# Designing a minibinder against Protease I

Protease I target sequence: MSSKRILMITGDFTEDYETMVPFQALMAVGHQVDAVCPDKQAGDSVATAIHDFEGDQTYTEKPGHRFALNATFADINPADYDALVVPGGRAPEYLRLNNQVLTMVQHFFETDKPVAAICHGAQLLAAAKVLEGRQCSAYPACQPEVELAGGRFANLEVTDAVTDGNLVTAPAWPAHPAWLAQFMAVLDR

Starting binder sequence: MERFLRYLLSEEFLDYLDEEHRADPGYVFRRILAVAEVYFAYEGGTPEEAEEVARAVLEAWRRR

Structure prediction before any mutation:
């Protein structure tokens, strides 16, 4: 295994587990993860949100914690990175409006670099117009957005993930073991 | 395994938790377990192995 440099795009109310677990798990196996947020610098933080499934028709959202960014968004050149991670939560709903973020996402697909996205992270991929003809899992309520963007929605068990070439996707944080194991396998190619 | 354990026992692992969550052993355990489950899924291990490692790591942190 060779160490990779991985970009993680976050924002306020990024999902707590879906941010911290890939961040720490990828570093624990020897990769470098740079976490950024538009208009913020290294040392700034984002507030996270916890999305729990409590038996209702959709998830609940509770306050998470403060996640400290270790890189500055304005300094990022996507060409310097080997891979991208896109957590879920509420952050994708506004990140998808940011053209600089969309251009970064497009770089990783144009260059066929590994991309891991989970839960509502698919909203960012849909807005970047990178899902045409791609198989993609997401939080189940994102299925219409994936399909409107030209993707083939993967209807998975909540603990499963799917790999389509460079793209590894999963429904939500219960899928972390499958999602990140598949992503690390793609990184090793 | 050596690199993985070294990271989980490092101050770097804890630097990305705010003070309130760092003081909550239940939350810290769940985070350690989640990272270990990923590692063992990647390495072909079992959930039971991940839990054993997570408990050992938490105990090591409590002794500090």
């Amino acid at each position: 295994m060779s160490s990779k440099r991985i970009l993680m795009i976050t924002g306020d109310f990024t999902e707590d587990y879906e941010t911290m677990v890939p961040f720490q798990a990828l570093m624990a196996v020897g990769h470098q993860v740079d976490a950024v947020c538009p208009d913020k610098q290294a040392g700034d933080s984002v507030a996270t949100a916890i999305h729990d499934f409590e038996g209702d028709q959709t998830y609940t959202e509770k306050p998470g914690h403060r996640f400290a960014l270790n890189a500055t968004f304005a300094d990022i050149n996507p060409a310097d990175y080997d891979a991208l991670v896109v957590p879920g939560g509420r952050a994708p709903e506004y990140l998808r409006l940011n053209n600089q973020v969309l251009t970064m996402v497009q770089h990783f697909f144009e260059t066929d670099k590994p991309v891991a996205a989970i839960c509502h992270g698919a909203q960012l991929l849909a807005a970047a117009k990178v899902l045409e003809g791609r198989q993609c899992s997401a939080y189940p309520a994102c299925q219409p957005e994936v399909e409107l963007a030209g993707g083939r929605f993967a209807n998975l068990e909540v603990t499963d993930a799917v790999t389509d070439g460079n793209l590894v996707t999963a429904p939500a944080w219960p899928a972390h073991p499958a999602w990140l194991a598949q992503f690390m396998a793609v990184l090793d190619r | 395994m050596e690199r993985f354990l070294r990271y989980l026992l490092s101050e770097e692992f804890l630097d990305y938790l705010d003070e309130e969550h760092r003081a909550d052993p239940g939350y810290v355990f769940r985070r350690i377990l989640a990272v270990a489950e990923v590692y063992f899924a990647y390495e072909g291990g079992t959930p039971e192995e991940a839990e054993e490692v997570a408990r050992a790591v938490l105990e090591a942190w409590r002794r500090r």

All structures here are predictions, and each verdict on binding is computed from them, not measured.

1. The substitution V38→A, in the binder's third helix, is predicted to be damaging. Valine rests against target A25, H176 and L180, whereas alanine reaches only L180. Removing two methyl groups probably leaves a gap where the binder meets two target helices. The starting sequence remains the best design so far.

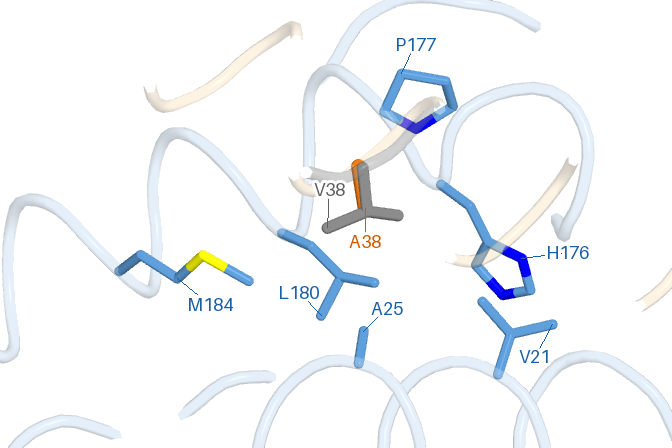
V38→A near target A25, H176 and L180, with the old side chain in gray, the new one in orange and target residues in blue. These views use one predicted model apiece and draw its polar contacts as dashes; the description keeps to bonds found in a majority of the models.

2. The design combining Y16→F and Y27→E underperforms severely in silico, and its position on the target cannot be modelled reliably. Before the change, binder Y16 lies against target M20, F23, F67 and A68, while binder Y27 forms a hydrogen bond with target D16. A glutamate near that aspartate may replace attraction with repulsion, although this design cannot separate the two substitutions. The pair is dropped.

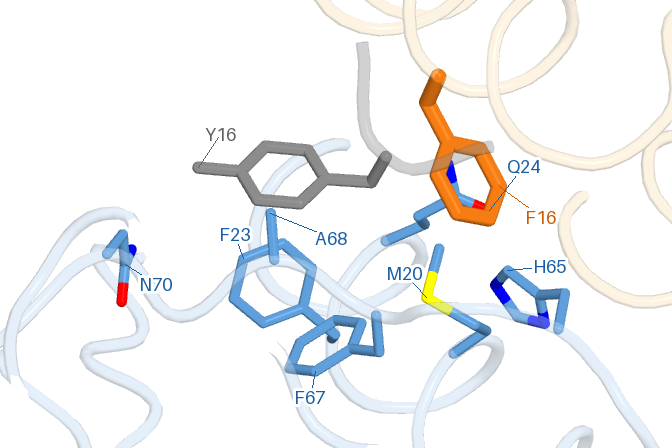
Y16→F laid onto the earlier design's pose, near target M20, F23, H65, F67 and A68.

3. Y7→F, in the first helix, is predicted to be tolerated, leaving the result about the same. Either ring contacts target Q24, M27 and A28, which suggests that the hydroxyl adds little. Elsewhere, binder Y16 loses its contact with target A68. With no clear gain, Y7 stays.

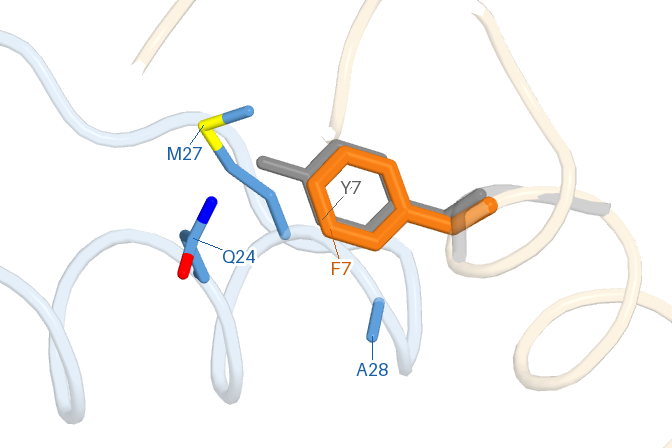
Y7→F beside target Q24, M27 and A28.

4. Together, F13→L and Y16→K in the second helix are predicted to be highly damaging. Binder F13 originally meets target Q24 through both packing and a backbone hydrogen bond, and binder Y16 covers the largely nonpolar patch around target M20 and F23. The variant has no dependable placement, so its contacts are unknown. Losing two rings and bringing a charge to that patch is a plausible cause, and neither substitution is kept.

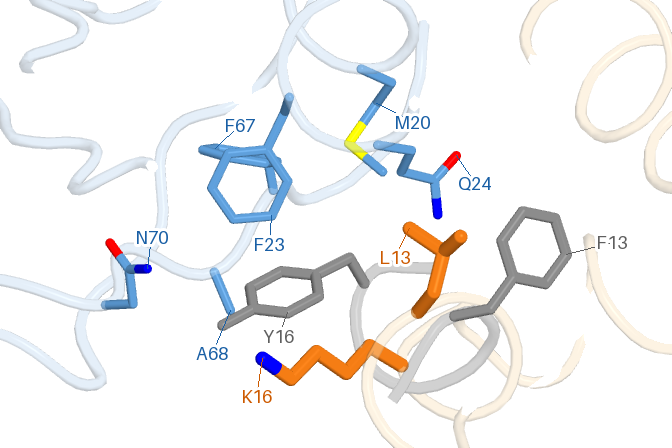
F13→L and Y16→K laid onto the earlier design's pose, with target M20, F23, Q24 and F67.

5. With D24→F, in the loop between the second and third helices, the design outperforms the starting sequence in silico by a wide margin. Aspartate makes no lasting contact, but phenylalanine settles against I50, G64 and H65 on the target's strands. The ring probably supplies a new anchor by burying surface that a small, charged side chain leaves unused. Other contacts shift too. Binder E20 gains a hydrogen bond to target H65, while approaching the like charge of target D16, and binder R31 meets target Y17. Binder F13 loses its backbone hydrogen bond to target Q24, and binder Y16 leaves target F23 and F67. This becomes the best design so far.

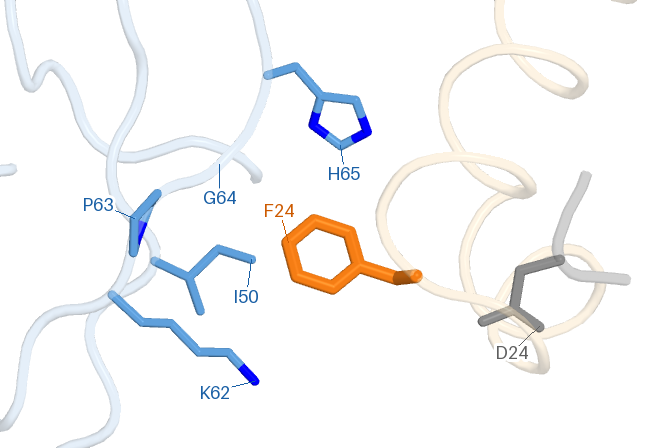
D24→F with the old binder laid onto the new pose, near target I50, K62, P63, G64 and H65.

6. F4→L, made in the first helix with F24 now in place, underperforms in silico. Phenylalanine sits against target A28, and the two residues share a hydrogen bond between their backbones. Leucine only grazes A28 and lacks that bond, although binder R3 gains a contact there. The larger ring may help seat this end of the helix, and F4 is retained.

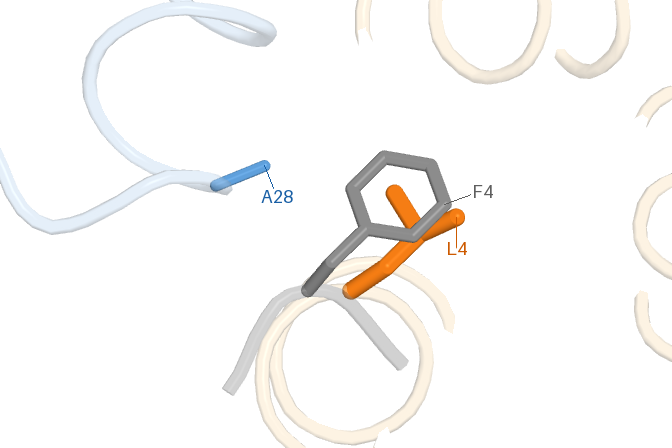
F4→L next to target A28.

7. Pairing R31→Y with V38→L in the third helix is predicted to be very damaging, and no reliable complex emerges. Binder R31 forms a salt bridge with target D16 and leans on target Y17, and a neutral tyrosine cannot reproduce the charge pair. Leucine may also fit poorly where valine meets target A25, H176 and L180. Either change could be responsible, and both are discarded.

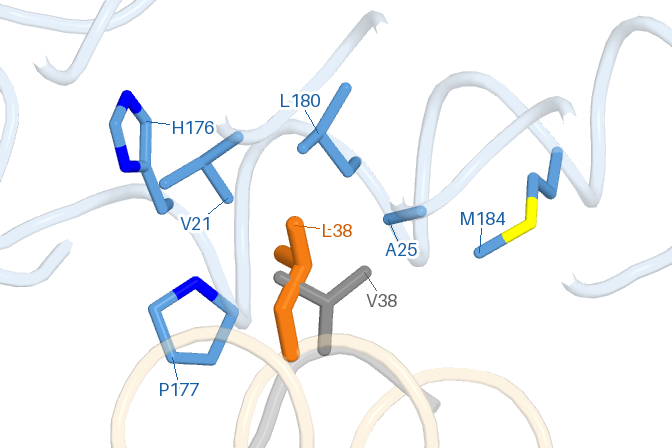
V38→L laid onto the earlier design's pose, among target V21, A25, H176, P177 and L180.

8. The design carrying R31→K and E37→F also underperforms badly in silico, leaving its binding geometry uncertain. Lysine keeps the positive charge, but lacks the reach and flat guanidinium group that arginine offers target D16 and Y17. At binder position 37, a bulky ring replaces a glutamate that only brushes target P177. Keeping the charge at position 31 is evidently not enough in this pairing, which is set aside.

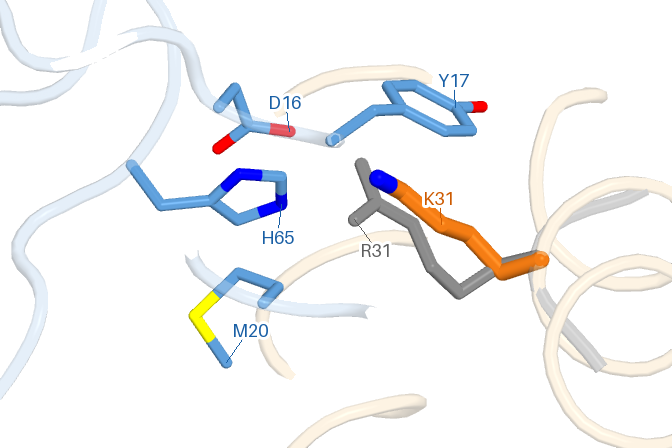
R31→K laid onto the earlier design's pose, near target D16, Y17, M20 and H65.

9. On its own, Y39→I in the third helix is predicted to be severely damaging. Tyrosine lies against target V29, while isoleucine makes only glancing contact with target A25, A28 and V29. A new contact between binder R31 and target M20 does not compensate. The shorter, branched side chain seems unable to cover V29 as the ring does, despite being hydrophobic. Y39 stays.

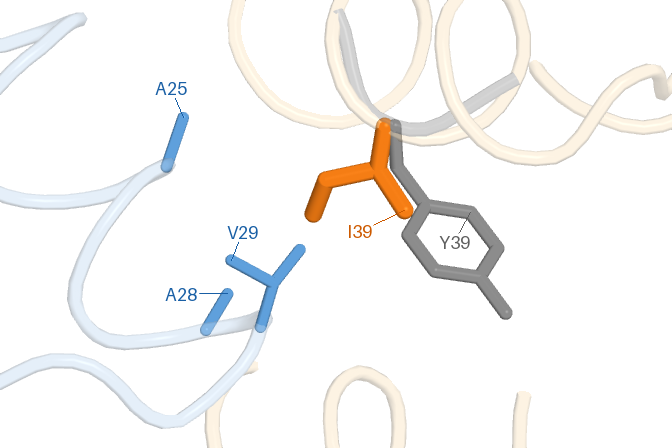
Y39→I beside target A25, A28 and V29.

10. R31→H with E37→W underperforms the best design so far by a large margin in silico. The binder cannot be placed with any certainty. Histidine is shorter than arginine and mostly uncharged, so it is unlikely to sustain the salt bridge to target D16, and tryptophan adds considerable bulk near target P177. Neither is kept. Three poor designs now share the loss of R31, which implicates that residue, though each carries a second substitution.

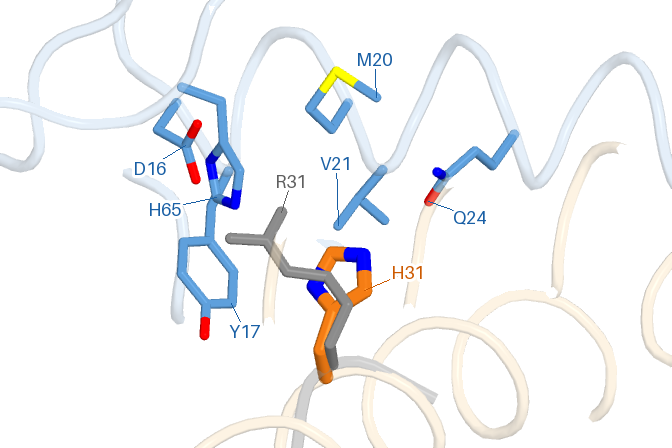
R31→H laid onto the earlier design's pose, with target D16, Y17, M20 and V21.

11. In the second helix, E12→D and E19→H are together predicted to be strongly damaging. Binder E12 skims target F23 and M27, and the shorter aspartate has no persistent contact. Binder E19 lightly touches target H65 and R66, whereas histidine sits more firmly against H65. These modest changes do not explain so large a decline. Both glutamates remain.

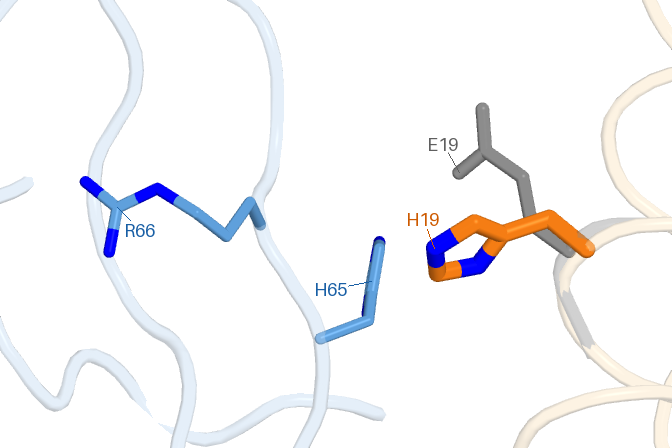
E19→H near target H65 and R66.

12. The Y16→P design underperforms drastically in silico. In the best design so far, binder Y16 contacts target M20, Q24 and H65, and proline holds none of them. Proline also lacks the amide hydrogen used in helical bonding, so it may distort the second helix. Consistent with this, binder E20 loses its hydrogen bond to target H65 and binder F24 leaves target I50, while binder F13, D18 and H21 gain contacts. The substitution is rejected.

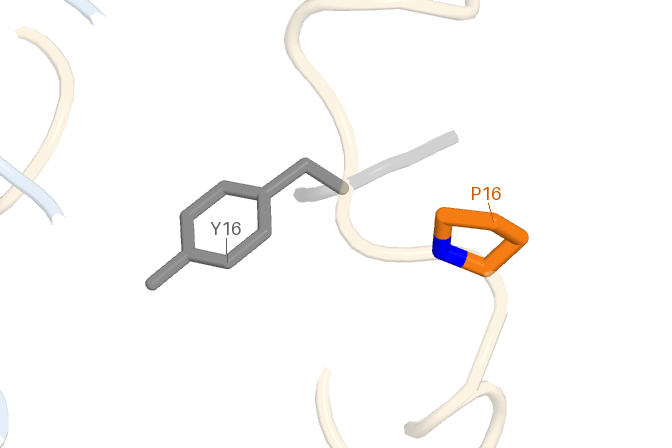
Y16→P with the old binder laid onto the new pose and no target residue close enough to draw.

13. Combining Y16→F with A23→L in the second helix is predicted to be advantageous. Phenylalanine preserves tyrosine's contacts with target M20, Q24 and H65. Leucine fits against H65, which alanine scarcely reaches, and binder E19 also closes in on it. Fuller packing around this histidine may explain the gain, but neither substitution is tested alone. Both are carried forward in the new best design so far. In hindsight, Y27→E looks the likelier problem in design 2, although that design also lacks F24 and L23.

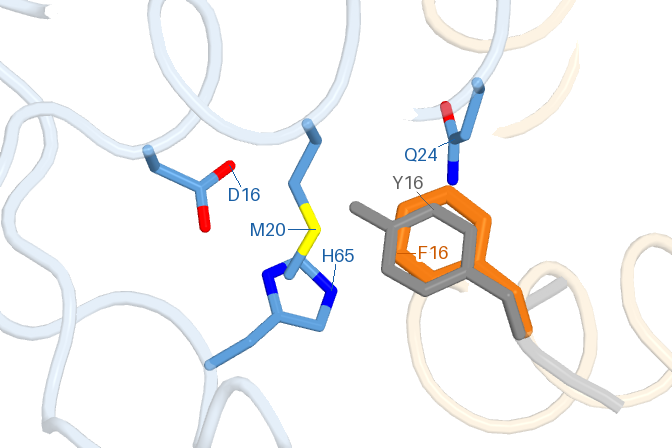
Y16→F among target D16, M20, Q24 and H65.

14. Adding E19→I and A34→L gives a design that underperforms sharply in silico. Isoleucine keeps only a faint version of glutamate's contact with target H65. In the third helix, leucine reaches target V21 and H176 as well as Y17, which alanine already touches. Binder F24 gains target P63 and binder Y27 gains target I50 and D52, but binder F16 and V35 both lose target Q24. The larger side chain may push the binder out of its earlier fit, though the loss at position 19 could matter too. Neither is adopted.

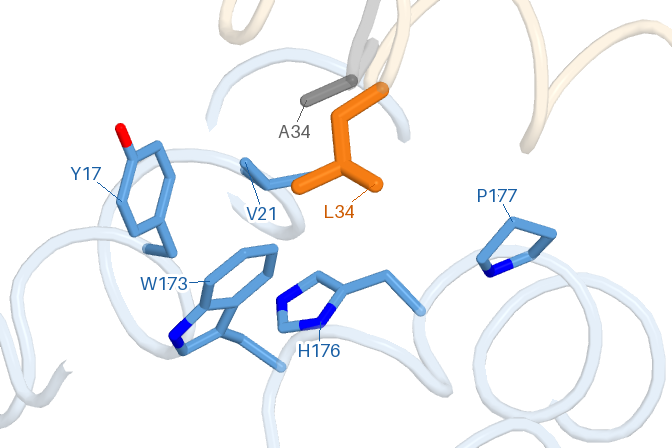
A34→L near target Y17, V21, W173, H176 and P177.

15. F13→Y is predicted to be tolerated, coming out roughly level with the best design so far. Both rings rest against target Q24, and the added hydroxyl finds no hydrogen bond to the target. Binder E20 moves away from the like charge of target D16, while binder V35 loses target Q24, changes that may offset each other. F13 is kept.

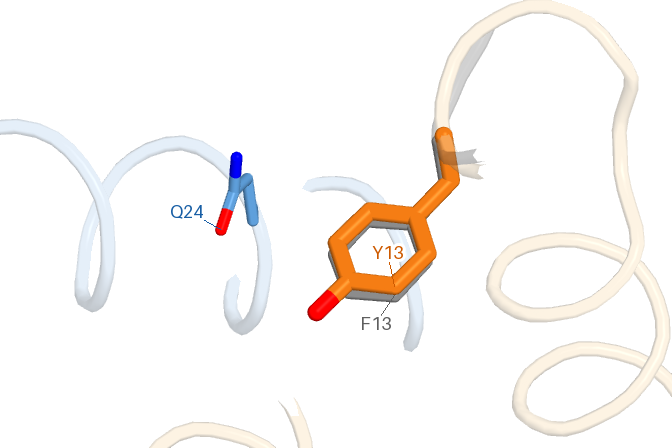
F13→Y beside target Q24.

16. In the third helix, V35→Y with Y39→V is predicted to be highly damaging. Binder V35 contacts target Q24 and A25, whereas tyrosine meets V21 and Q24 and forms a hydrogen bond with the latter. Valine at binder position 39 loses target V29, echoing design 9. Binder F4 also loses its backbone bond to target A28, and binder Y7 and F13 part from target M27 and Q24, respectively. One new hydrogen bond apparently cannot repay these losses, and the pair is dropped.

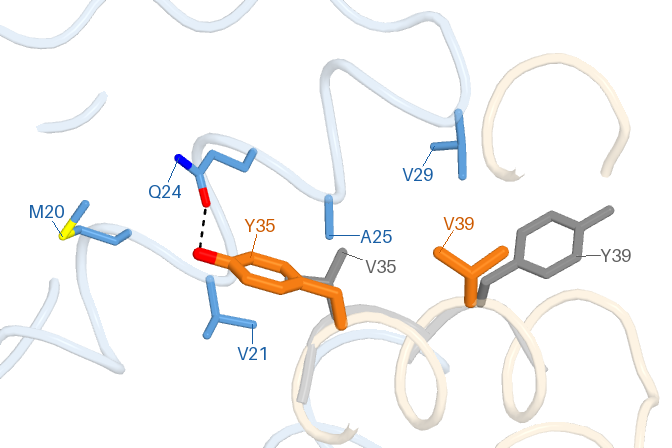
V35→Y and Y39→V with target M20, V21, Q24, A25 and V29.

The best design overall is design 13, which carries Y16→F, A23→L and D24→F. It far outperforms the starting sequence in silico, and its interface is predicted with confidence.

Final binder sequence: MERFLRYLLSEEFLDFLDEEHRLFPGYVFRRILAVAEVYFAYEGGTPEEAEEVARAVLEAWRRR

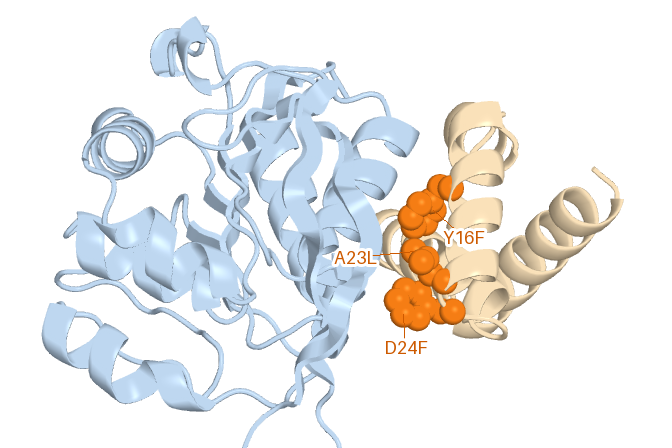
The whole final complex, with the target in pale blue, the binder in pale orange and side chains that differ from the start as orange spheres.

The predictions favor a binder that covers the target's helices and extends onto the strands around I50 and H65. The clearest gain comes from phenylalanine at binder position 24, with a further gain from F16 and L23 together. Against the target's helices, they favor binder F4 at target A28, binder Y39 at target V29, and binder V38 between target A25, H176 and L180. Arginine at binder position 31, paired with target D16, also appears important, though the evidence comes only from double substitutions. Binder positions 7 and 13 accept either phenylalanine or tyrosine.

The predictions disfavor smaller side chains at binder positions 4, 38 and 39, and proline at 16. Less directly, the paired substitutions argue against lysine at 16, an acid at 27 and added bulk at 34, 35 or 37. Extra local contacts are not expected to help when the binder gives up its fit along target Q24 to V29 to make them.